# Changing a minibinder one residue at a time against a Rickettsiella protein

Our target is the putative exodeoxyribonuclease 8 PDDEXK-like domain-containing protein from Rickettsiella.

Target sequence: MLKIIASEKIINPGIYNLSPEAYHQGPGISRSGLMAFKRSPYHYWYKHLNPDYISEPATPAQILGNALHTYILEPDEFEKRYFVVPKFNKVTKEGKERWQKIKSELGKKETLSIHQYQTLQHMAASLKKNKLALQLIEKAEIEQSLYWTDPDTGILCKCRPDILRNNLVCDLKTAQDGCPRSFQYAAFDYGYYIQAAMIQEALKHLKQKIIKDFLFLVIEKSPPFVISVYQLDQTSLEQGRYEFKTLLRRYQQCLETNDWPSYEIQEISLPRFAYT

Starting minibinder: MSSDAAKITDSGGNIVGATADAANASLLDILLSGEHEELTEGWRDILADEDFQEALREAVAQARRDADDDS

Folding the sequences together gives this model.
């Protein structure tokens, strides 16, 4: 499909209204790219630079999360991007023919089951009862794509805040368990604190503004579809900035040398809990 | 009062209340106390919106009516 990889394109620093596909396929290193690089430079190289990369289909969780973003934040785009497959018997001759006709007419749309769509409807209904959640979205700039060049490394970076307000940023997150403890681990594991620092850095360069309030609007994807709003503390935001800059310097070195190492030979120990 | 501004941001950064009704009630309490004026610029911008404040008042009032009807 598209072997024109983002690394071949140049985009000027700025704020853009891009489709999700144009943003993800376009140039610039994102938080998700840096997290792959943090895992190891080789894992980043394999997924983003290897011409022999074998892509994997999106998981049901990834599909639901992406669909929720469109359903909540860009409702006019939902029917352009998603097709809800009616329930019918796909093993009969008539069912197989109907399914083949649907597939032939999909174009670029992603499919959702009735169950996935009902889950989205429940999550949206829960969100609509939360006045803070509605207010965070109201009058905000939605799904803006921000591009800037890091002045220390010359590397083009990108980020895509879900909800950009004048003095606050909020990102929409789905969760199986939205409790504070589970979210703390998710924020570390997925680099949400690095994402927040990247957004802060982008806005500093693009709008000459230092935003300090970074919220996460967390929606559980199972009953009772709890809504939670968490704010990243300043110490975690500072850590995100430090790690962002450190990862970029390492990334720059790998680009210059074309050397993308994996894991070193080393001694390992059992985790602490094994010794109780 | 200053510790209440930090309460939204420094006490873990969490808005109290697992349900929408509880979260709406907690925010209304912050507004009625005047504590929102001690918050960061981002939070003050959200909470100072008159339409939002009215929506909070109506949501809390509706929740109380629903509780009375169900009893």
């Amino acid at each position: 499909m598209l072997k024109i990889i983002a690394s071949e394109k140049i985009i000027n620093p700025g704020i853009y209204n891009l489709s999700p596909e144009a943003y993800h396929q376009g140039p610039g290193i994102s938080r998700s790219g840096l997290m792959a690089f943090k895992r190891s430079p080789y894992h980043y190289w394999y997924k983003h630079l290897n011409p022999d990369y074998i892509s994997e289909p999106a998981t049901p969780a990834q599909i639901l999360g992406n669909a929720l973003h469109t359903y909540i934040l860009e409702p006019d785009e939902f029917e352009k991007r998603y097709f809800v497959v009616p329930k019918f018997n796909k093993v009969t001759k008539e069912g197989k023919e109907r399914w083949q006709k649907i597939k032939s007419e999909l174009g670029k749309k992603e499919t959702l089951s009735i169950h996935q769509y009902q889950t989205l409807q429940h999550m949206a209904a829960s969100l609509k009862k939360n006045k803070l959640a509605l207010q965070l979205i109201e009058k905000a700039e939605i799904e803006q794509s921000l591009y800037w060049t890091d002045p220390d490394t010359g590397i083009l970076c990108k980020c895509r805040p879900d909800i950009l307000r004048n003095n606050l940023v909020c990102d929409l997150k789905t969760a199986q368990d939205g409790c504070p403890r589970s979210f703390q681990y998710a924020a570390f594991d997925y680099g949400y604190y690095i994402q927040a620092a990247m957004i802060q850095e982008a806005l500093k360069h693009l709008k000459q503004k230092i935003i300090k309030d970074f919220l996460f609007l967390v929606i559980e994807k199972s009953p009772p579809f709890v809504i939670s709003v968490y704010q990243l503390d300043q110490t975690s935001l500072e850590q995100g900035r430090y790690e962002f800059k450190t990862l970029l310097r390492r990334y720059q070195q790998c680009l210059e040398t074309n050397d993308w190492p994996s894991y070193e030979i080393q001694e390992i120990s059992l985790p602490r809990f094994a010794y109780t | 009062m200053s510790s209440d501004a930090a309460k939204i941001t420094d006490s873990g950064g969490n808005i109290v209340g697992a349900t929408a009704d509880a979260a709406n009630a907690s925010l209304l309490d912050i507004l009625l106390s005047g504590e929102h004026e001690e918050l960061t610029e981002g939070w003050r911008d959200i909470l100072a919106d008159e339409d939002f404040q009215e929506a909070l008042r109506e949501a809390v009032a509706q929740a109380r009516r629903d509780a009375d009807d169900d009893s």

Every structure and binding effect we will discuss was predicted by computation rather than measured.

## 1. E41L

The E41L variant was predicted to associate with the target less readily than the starting design. Glu41, in the binder's second helix, had rested against the target's Asn167. Leucine may be a poor neighbour for that polar amide, but the variant could not be placed reliably on the target, so this is only a guess.

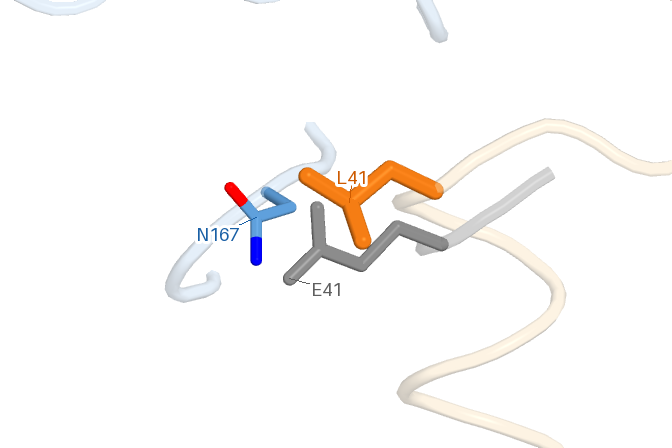
E41L near the target's Asn167, with the old side chain in gray, the new one in orange and target residues in blue. These views use one predicted model apiece and draw its polar contacts as dashes; some don't hold up in repeat predictions, and the text doesn't count them.

## 2. I8V

For I8V, the prediction was a setback. Ile8, in the binder's first strand, had only grazed the target's Gln231, and valine gave no trustworthy pose. So faint a contact hardly explains the loss; perhaps isoleucine's extra carbon supported the binder's own fold.

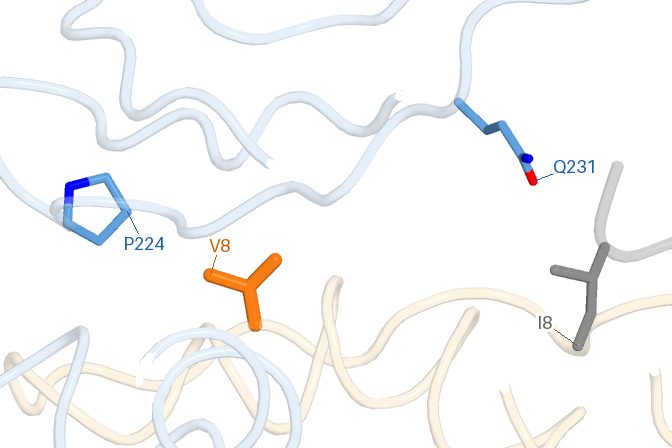
I8V laid onto the earlier design's pose, with the target's Pro224 and Gln231.

## 3. N14L

As for N14L, predicted binding improved. In the binder's second strand, Asn14 had brushed the target's Tyr230, and leucine merely brushed its Gln231 instead. Elsewhere, the binder's Val16 settled against the target's Leu132, while its Ile46 left the target's Leu168. The benefit may therefore have come from how the strand sat. This became the best design so far.

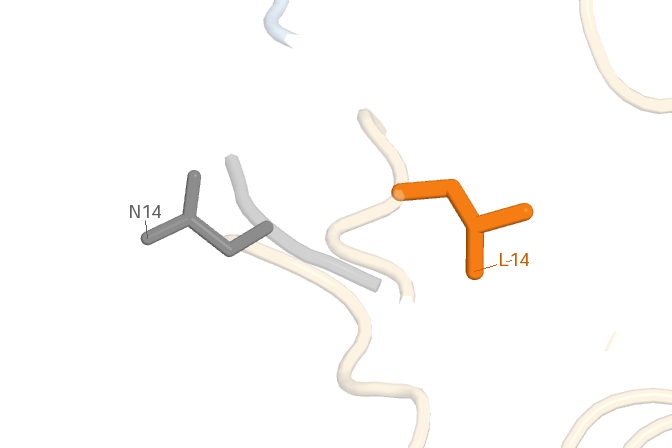
N14L, with the old binder laid onto the new pose.

## 4. S11E

In the S11E variant, the modelled interaction with the target was preserved. Ser11, in a binder loop, had made no lasting contact. The longer glutamate just reached the target's Asp233 and Gln234, apparently too lightly to matter, and the change was not kept.

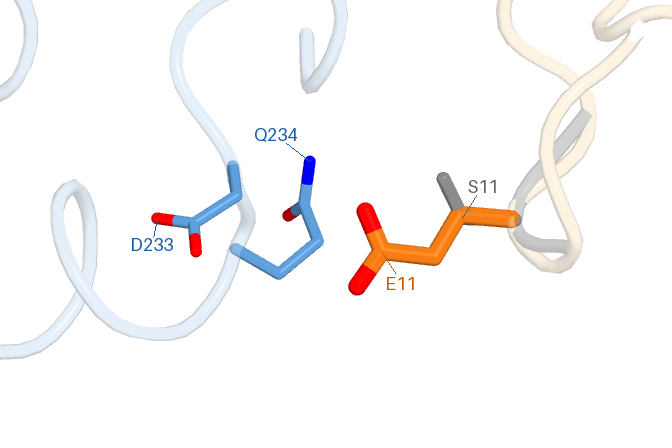
S11E beside the target's Asp233 and Gln234.

## 5. A20S

A20S was, by prediction, probably a wash. Ala20, in the binder's first helix, had leaned on the target's Lys129. Serine kept that contact and added a hydrogen bond to the lysine's backbone, and the binder's Asp51 gained a salt bridge with the target's Lys139. However, the binder's Asn24 lost its hydrogen bond to the target backbone at Lys131, so gains and losses may have cancelled. Alanine stayed.

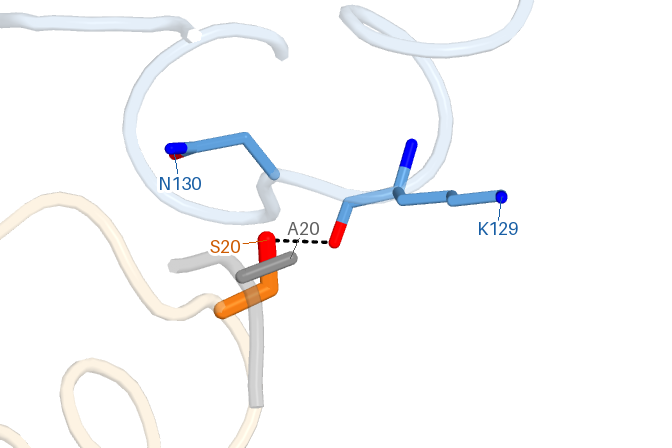
A20S with the target's Lys129 and Asn130.

## 6. W43L

According to the prediction, W43L made the binder no better or worse at holding the target. Trp43, in the binder's second helix, had covered the target's Leu132 and Leu215 and hydrogen-bonded to its Gln231. Leucine instead met the target's Leu168 and Leu215, with a backbone hydrogen bond to its Asp213.

The binder also gained packing between its Val16 and the target's Val229, while losing hydrogen bonds from its Ile46 and Asp49 to the target's Gln135. A smaller hydrophobic side chain seemed able to serve this patch, but tryptophan was retained.

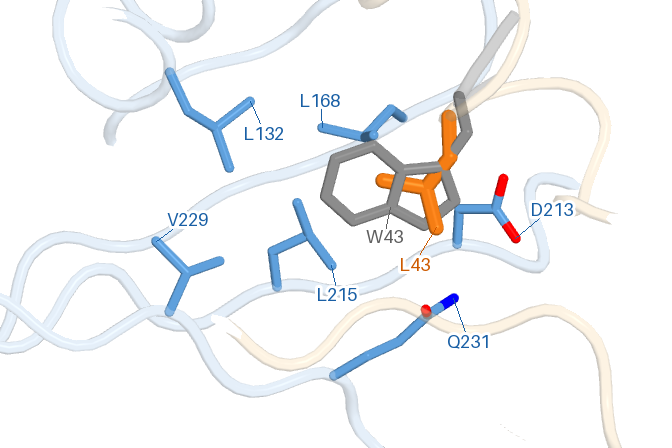
W43L among the target's Leu132, Leu168, Asp213, Leu215, Val229 and Gln231.

## 7. V16K

The V16K variant was expected to associate less readily than the best design so far. Val16, in the binder's second strand, had lain against the target's Leu132, whereas lysine found no steady partner. The binder shifted, losing contacts with the target's Lys129, Lys131 and Gln135. Presumably a long, charged side chain was ill suited to this oily surface.

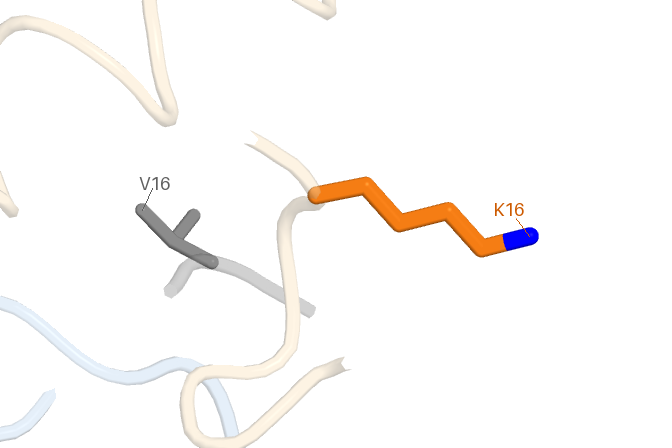
V16K, with the old binder laid onto the new pose.

## 8. A18G

For A18G, the computed verdict was a large improvement. Both alanine and glycine at this binder loop position only skimmed the target's Val226 and Ile227, so let us look farther afield. The binder's Val16 now also met the target's Val229, and its Trp43 reached the target's Leu168, although its Glu41 left the target's Asn167.

Glycine allows backbone angles that alanine disfavors, which may have let the neighbouring strand settle. This variant, carrying N14L and A18G, became the best design so far.

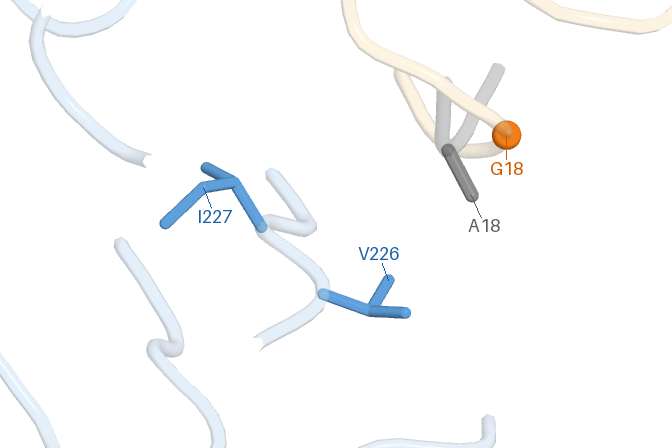
A18G beside the target's Val226 and Ile227.

## 9. W43L

With W43L made on the Gly18 design, predicted binding was essentially unchanged. The binder's Trp43 had spanned the target's Leu132, Leu168, Leu215 and Val229 and hydrogen-bonded to its Gln231. Of these, leucine kept only Leu168, and the binder's Asp49 lost its hydrogen bond to the target's Gln135. The contacts do not explain why this cost so little. Tryptophan again stayed.

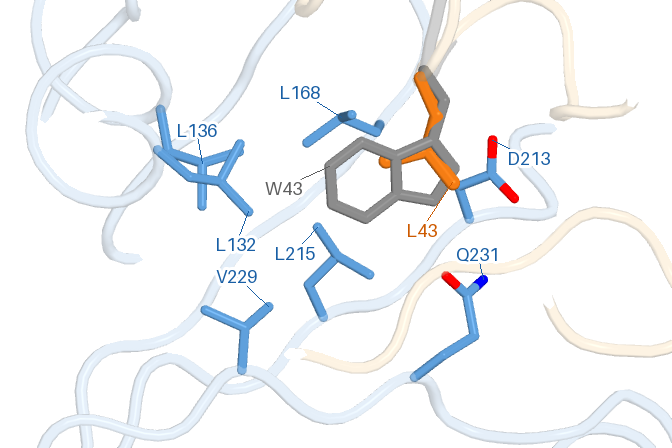
W43L with target residues including Leu132, Leu168, Leu215, Val229 and Gln231.

## 10. I46Y

In the I46Y variant, the computed interaction was greatly weakened. Ile46, in the binder's second helix, had nestled among the target's Gln135, Leu136 and Arg165. Tyrosine also reached the target's Leu132 and Leu168 and hydrogen-bonded to its backbone.

But notice the neighbours: the binder's Trp43 lost the target's Leu168, and its Asp49 let go of the target's Gln135. The bulky ring probably made its own contacts at their expense.

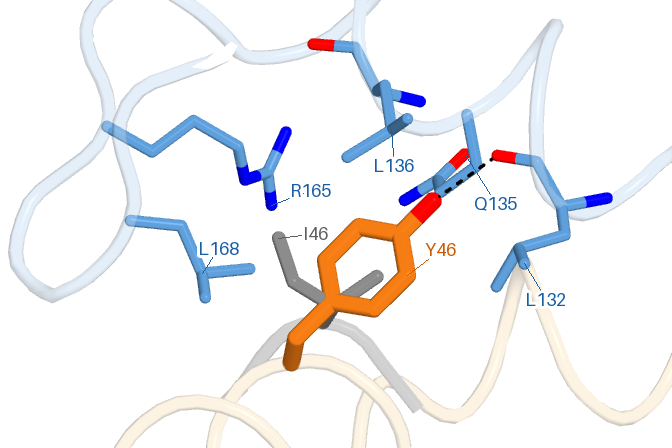
I46Y among the target's Leu132, Gln135, Leu136, Arg165 and Leu168.

## 11. T40Y

T40Y came out of the prediction as a probable impairment, and a large one. Thr40, in the loop before the binder's second helix, had both touched and hydrogen-bonded to the target's Asp213. Tyrosine still touched it but lost the bond, and nearby contacts rearranged. Threonine's short reach seems to position its hydroxyl well for that carboxylate; a new backbone bond from the binder's Gly42 apparently could not compensate.

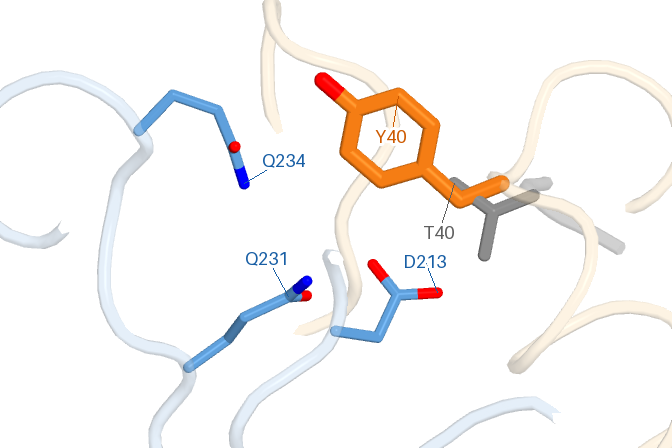
T40Y with the target's Asp213, Gln231 and Gln234.

## 12. D45N

According to the prediction, D45N left the binder about as good at holding the target. Asp45, in the binder's second helix, had hydrogen-bonded to the target's Asn167, which the neutral asparagine scarcely touched. We can infer that neither the charge nor the bond contributed much. The change was not kept.

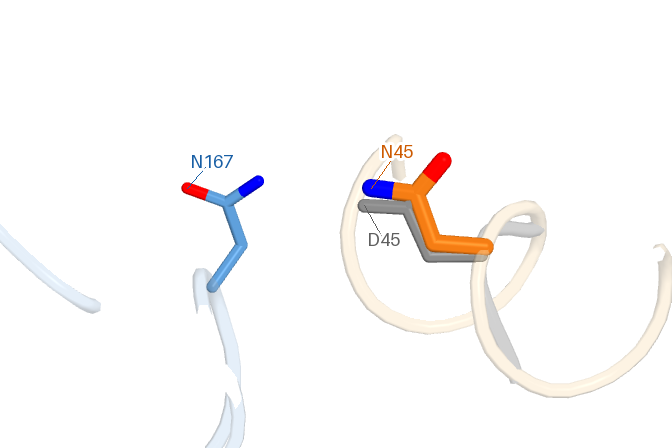
D45N beside the target's Asn167.

## 13. V16I

The V16I variant was predicted to associate less readily than the best design so far. Like valine, isoleucine in the binder's second strand pressed against the target's Leu132 and Val229 and paired with the latter backbone to backbone. The contacts thus offer no explanation, though the space may be too snug for an extra carbon.

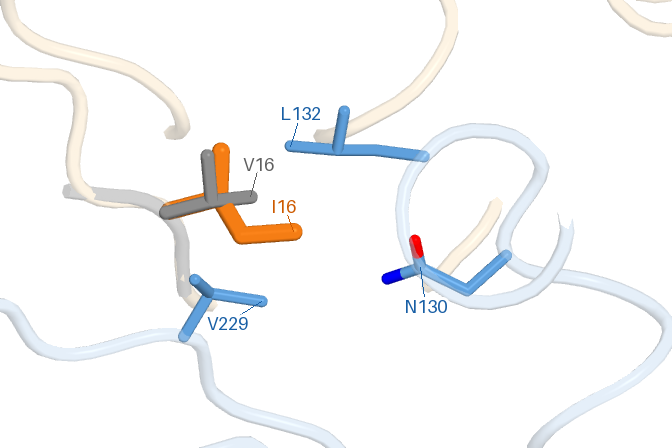
V16I with the target's Asn130, Leu132 and Val229.

## 14. F52M

For F52M, the prediction was a major setback. Phe52, in the binder's third helix, had lain across the target's Lys131, Leu132 and Gln135. Methionine touched the same residues, and the binder even gained contacts elsewhere. That leaves the loss unexplained, although a flat, rigid ring may cover this helical surface better than a flexible chain.

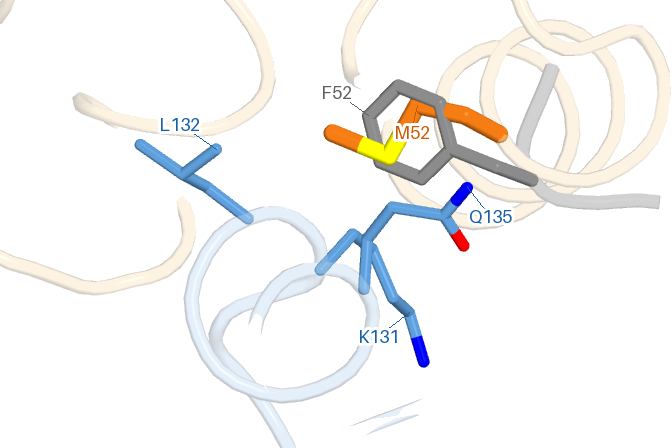
F52M against the target's Lys131, Leu132 and Gln135.

## 15. F52E

As for F52E, modelled binding was severely impaired. With glutamate replacing that same binder ring, no dependable pose emerged. The target's nearby lysines might seem inviting to an acid, but losing the ring and bringing a charge toward the target's Leu132 probably outweighed any attraction.

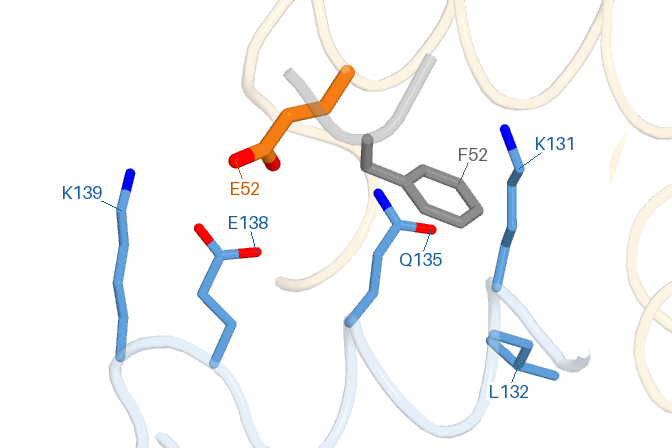
F52E with the target's Lys131, Leu132, Gln135, Glu138 and Lys139.

## 16. S11E

When S11E was made on the Gly18 design, the predicted interaction was strengthened. Where the binder's loop serine had lacked a steady partner, glutamate now lay against the target's Asp233 and Gln234 and hydrogen-bonded to the latter's backbone.

Recall that this change was neutral earlier. The two backgrounds differed only by A18G, so glycine may have let this loop approach more closely. The variant became the best design so far.

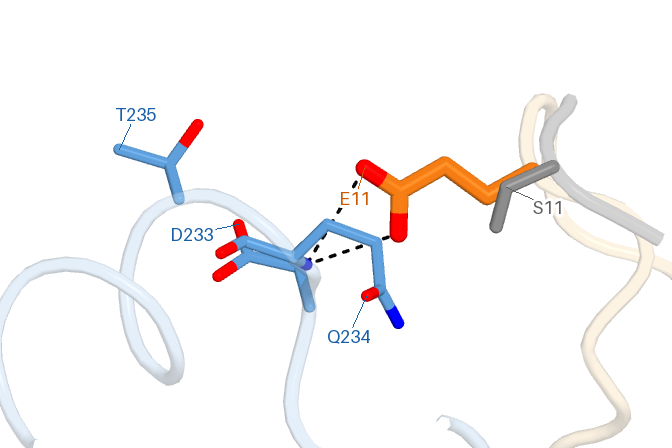
S11E beside the target's Asp233, Gln234 and Thr235.

## 17. W43N

W43N was computed to be a likely impairment, and a severe one. The binder's Trp43 had covered the target's Leu132, Leu136, Leu168 and Leu215 and hydrogen-bonded to its Gln231. Asparagine only grazed Leu168, and the binder moved on the target. Since leucine was tolerated twice, the likeliest cause was the loss of hydrophobic character.

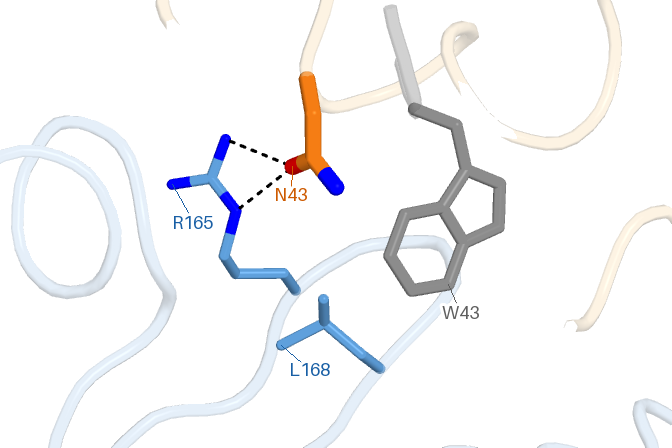
W43N with the target's Arg165 and Leu168, the old binder laid onto the new pose.

## What this target wants

The best design overall carried S11E, N14L and A18G. It was predicted to bind far better than the start, with a confidently modelled interface.

Final sequence: MSSDAAKITDEGGLIVGGTADAANASLLDILLSGEHEELTEGWRDILADEDFQEALREAVAQARRDADDDS

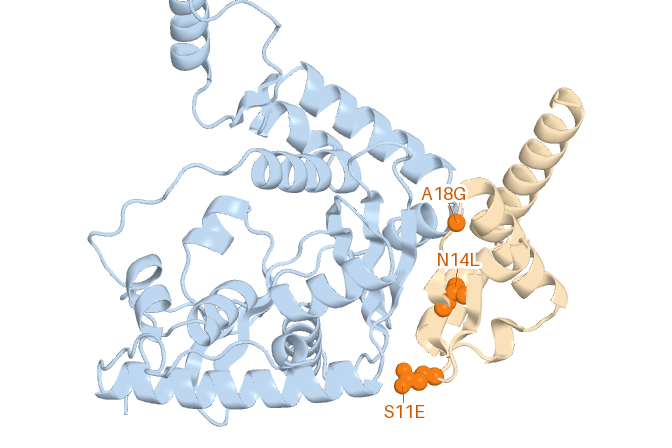
The whole final complex, with the target in pale blue, the binder in pale orange and the changes S11E, N14L and A18G as orange spheres.

So what should we take away? The predictions favor well-fitted hydrophobic side chains around the target's Leu132 and the leucines near it. On the binder, that means valine at 16, tryptophan or leucine at 43, isoleucine at 46 and phenylalanine at 52.

Around that core, they favor the binder's Thr40 for bonding to the target's Asp213, along with leucine at binder position 14, glycine at 18 and, given that glycine, glutamate at 11 to reach the target's Gln234 backbone. The binder's Ile8 and Glu41 also fared better than their replacements, for less clear reasons, while positions 20 and 45 tolerated conservative changes.

They argue against lysine or even slightly more bulk at binder position 16, tyrosine at 40 or 46, a small polar residue at 43, and giving up the ring at 52. On this target, extra contacts alone did not promise better predicted binding.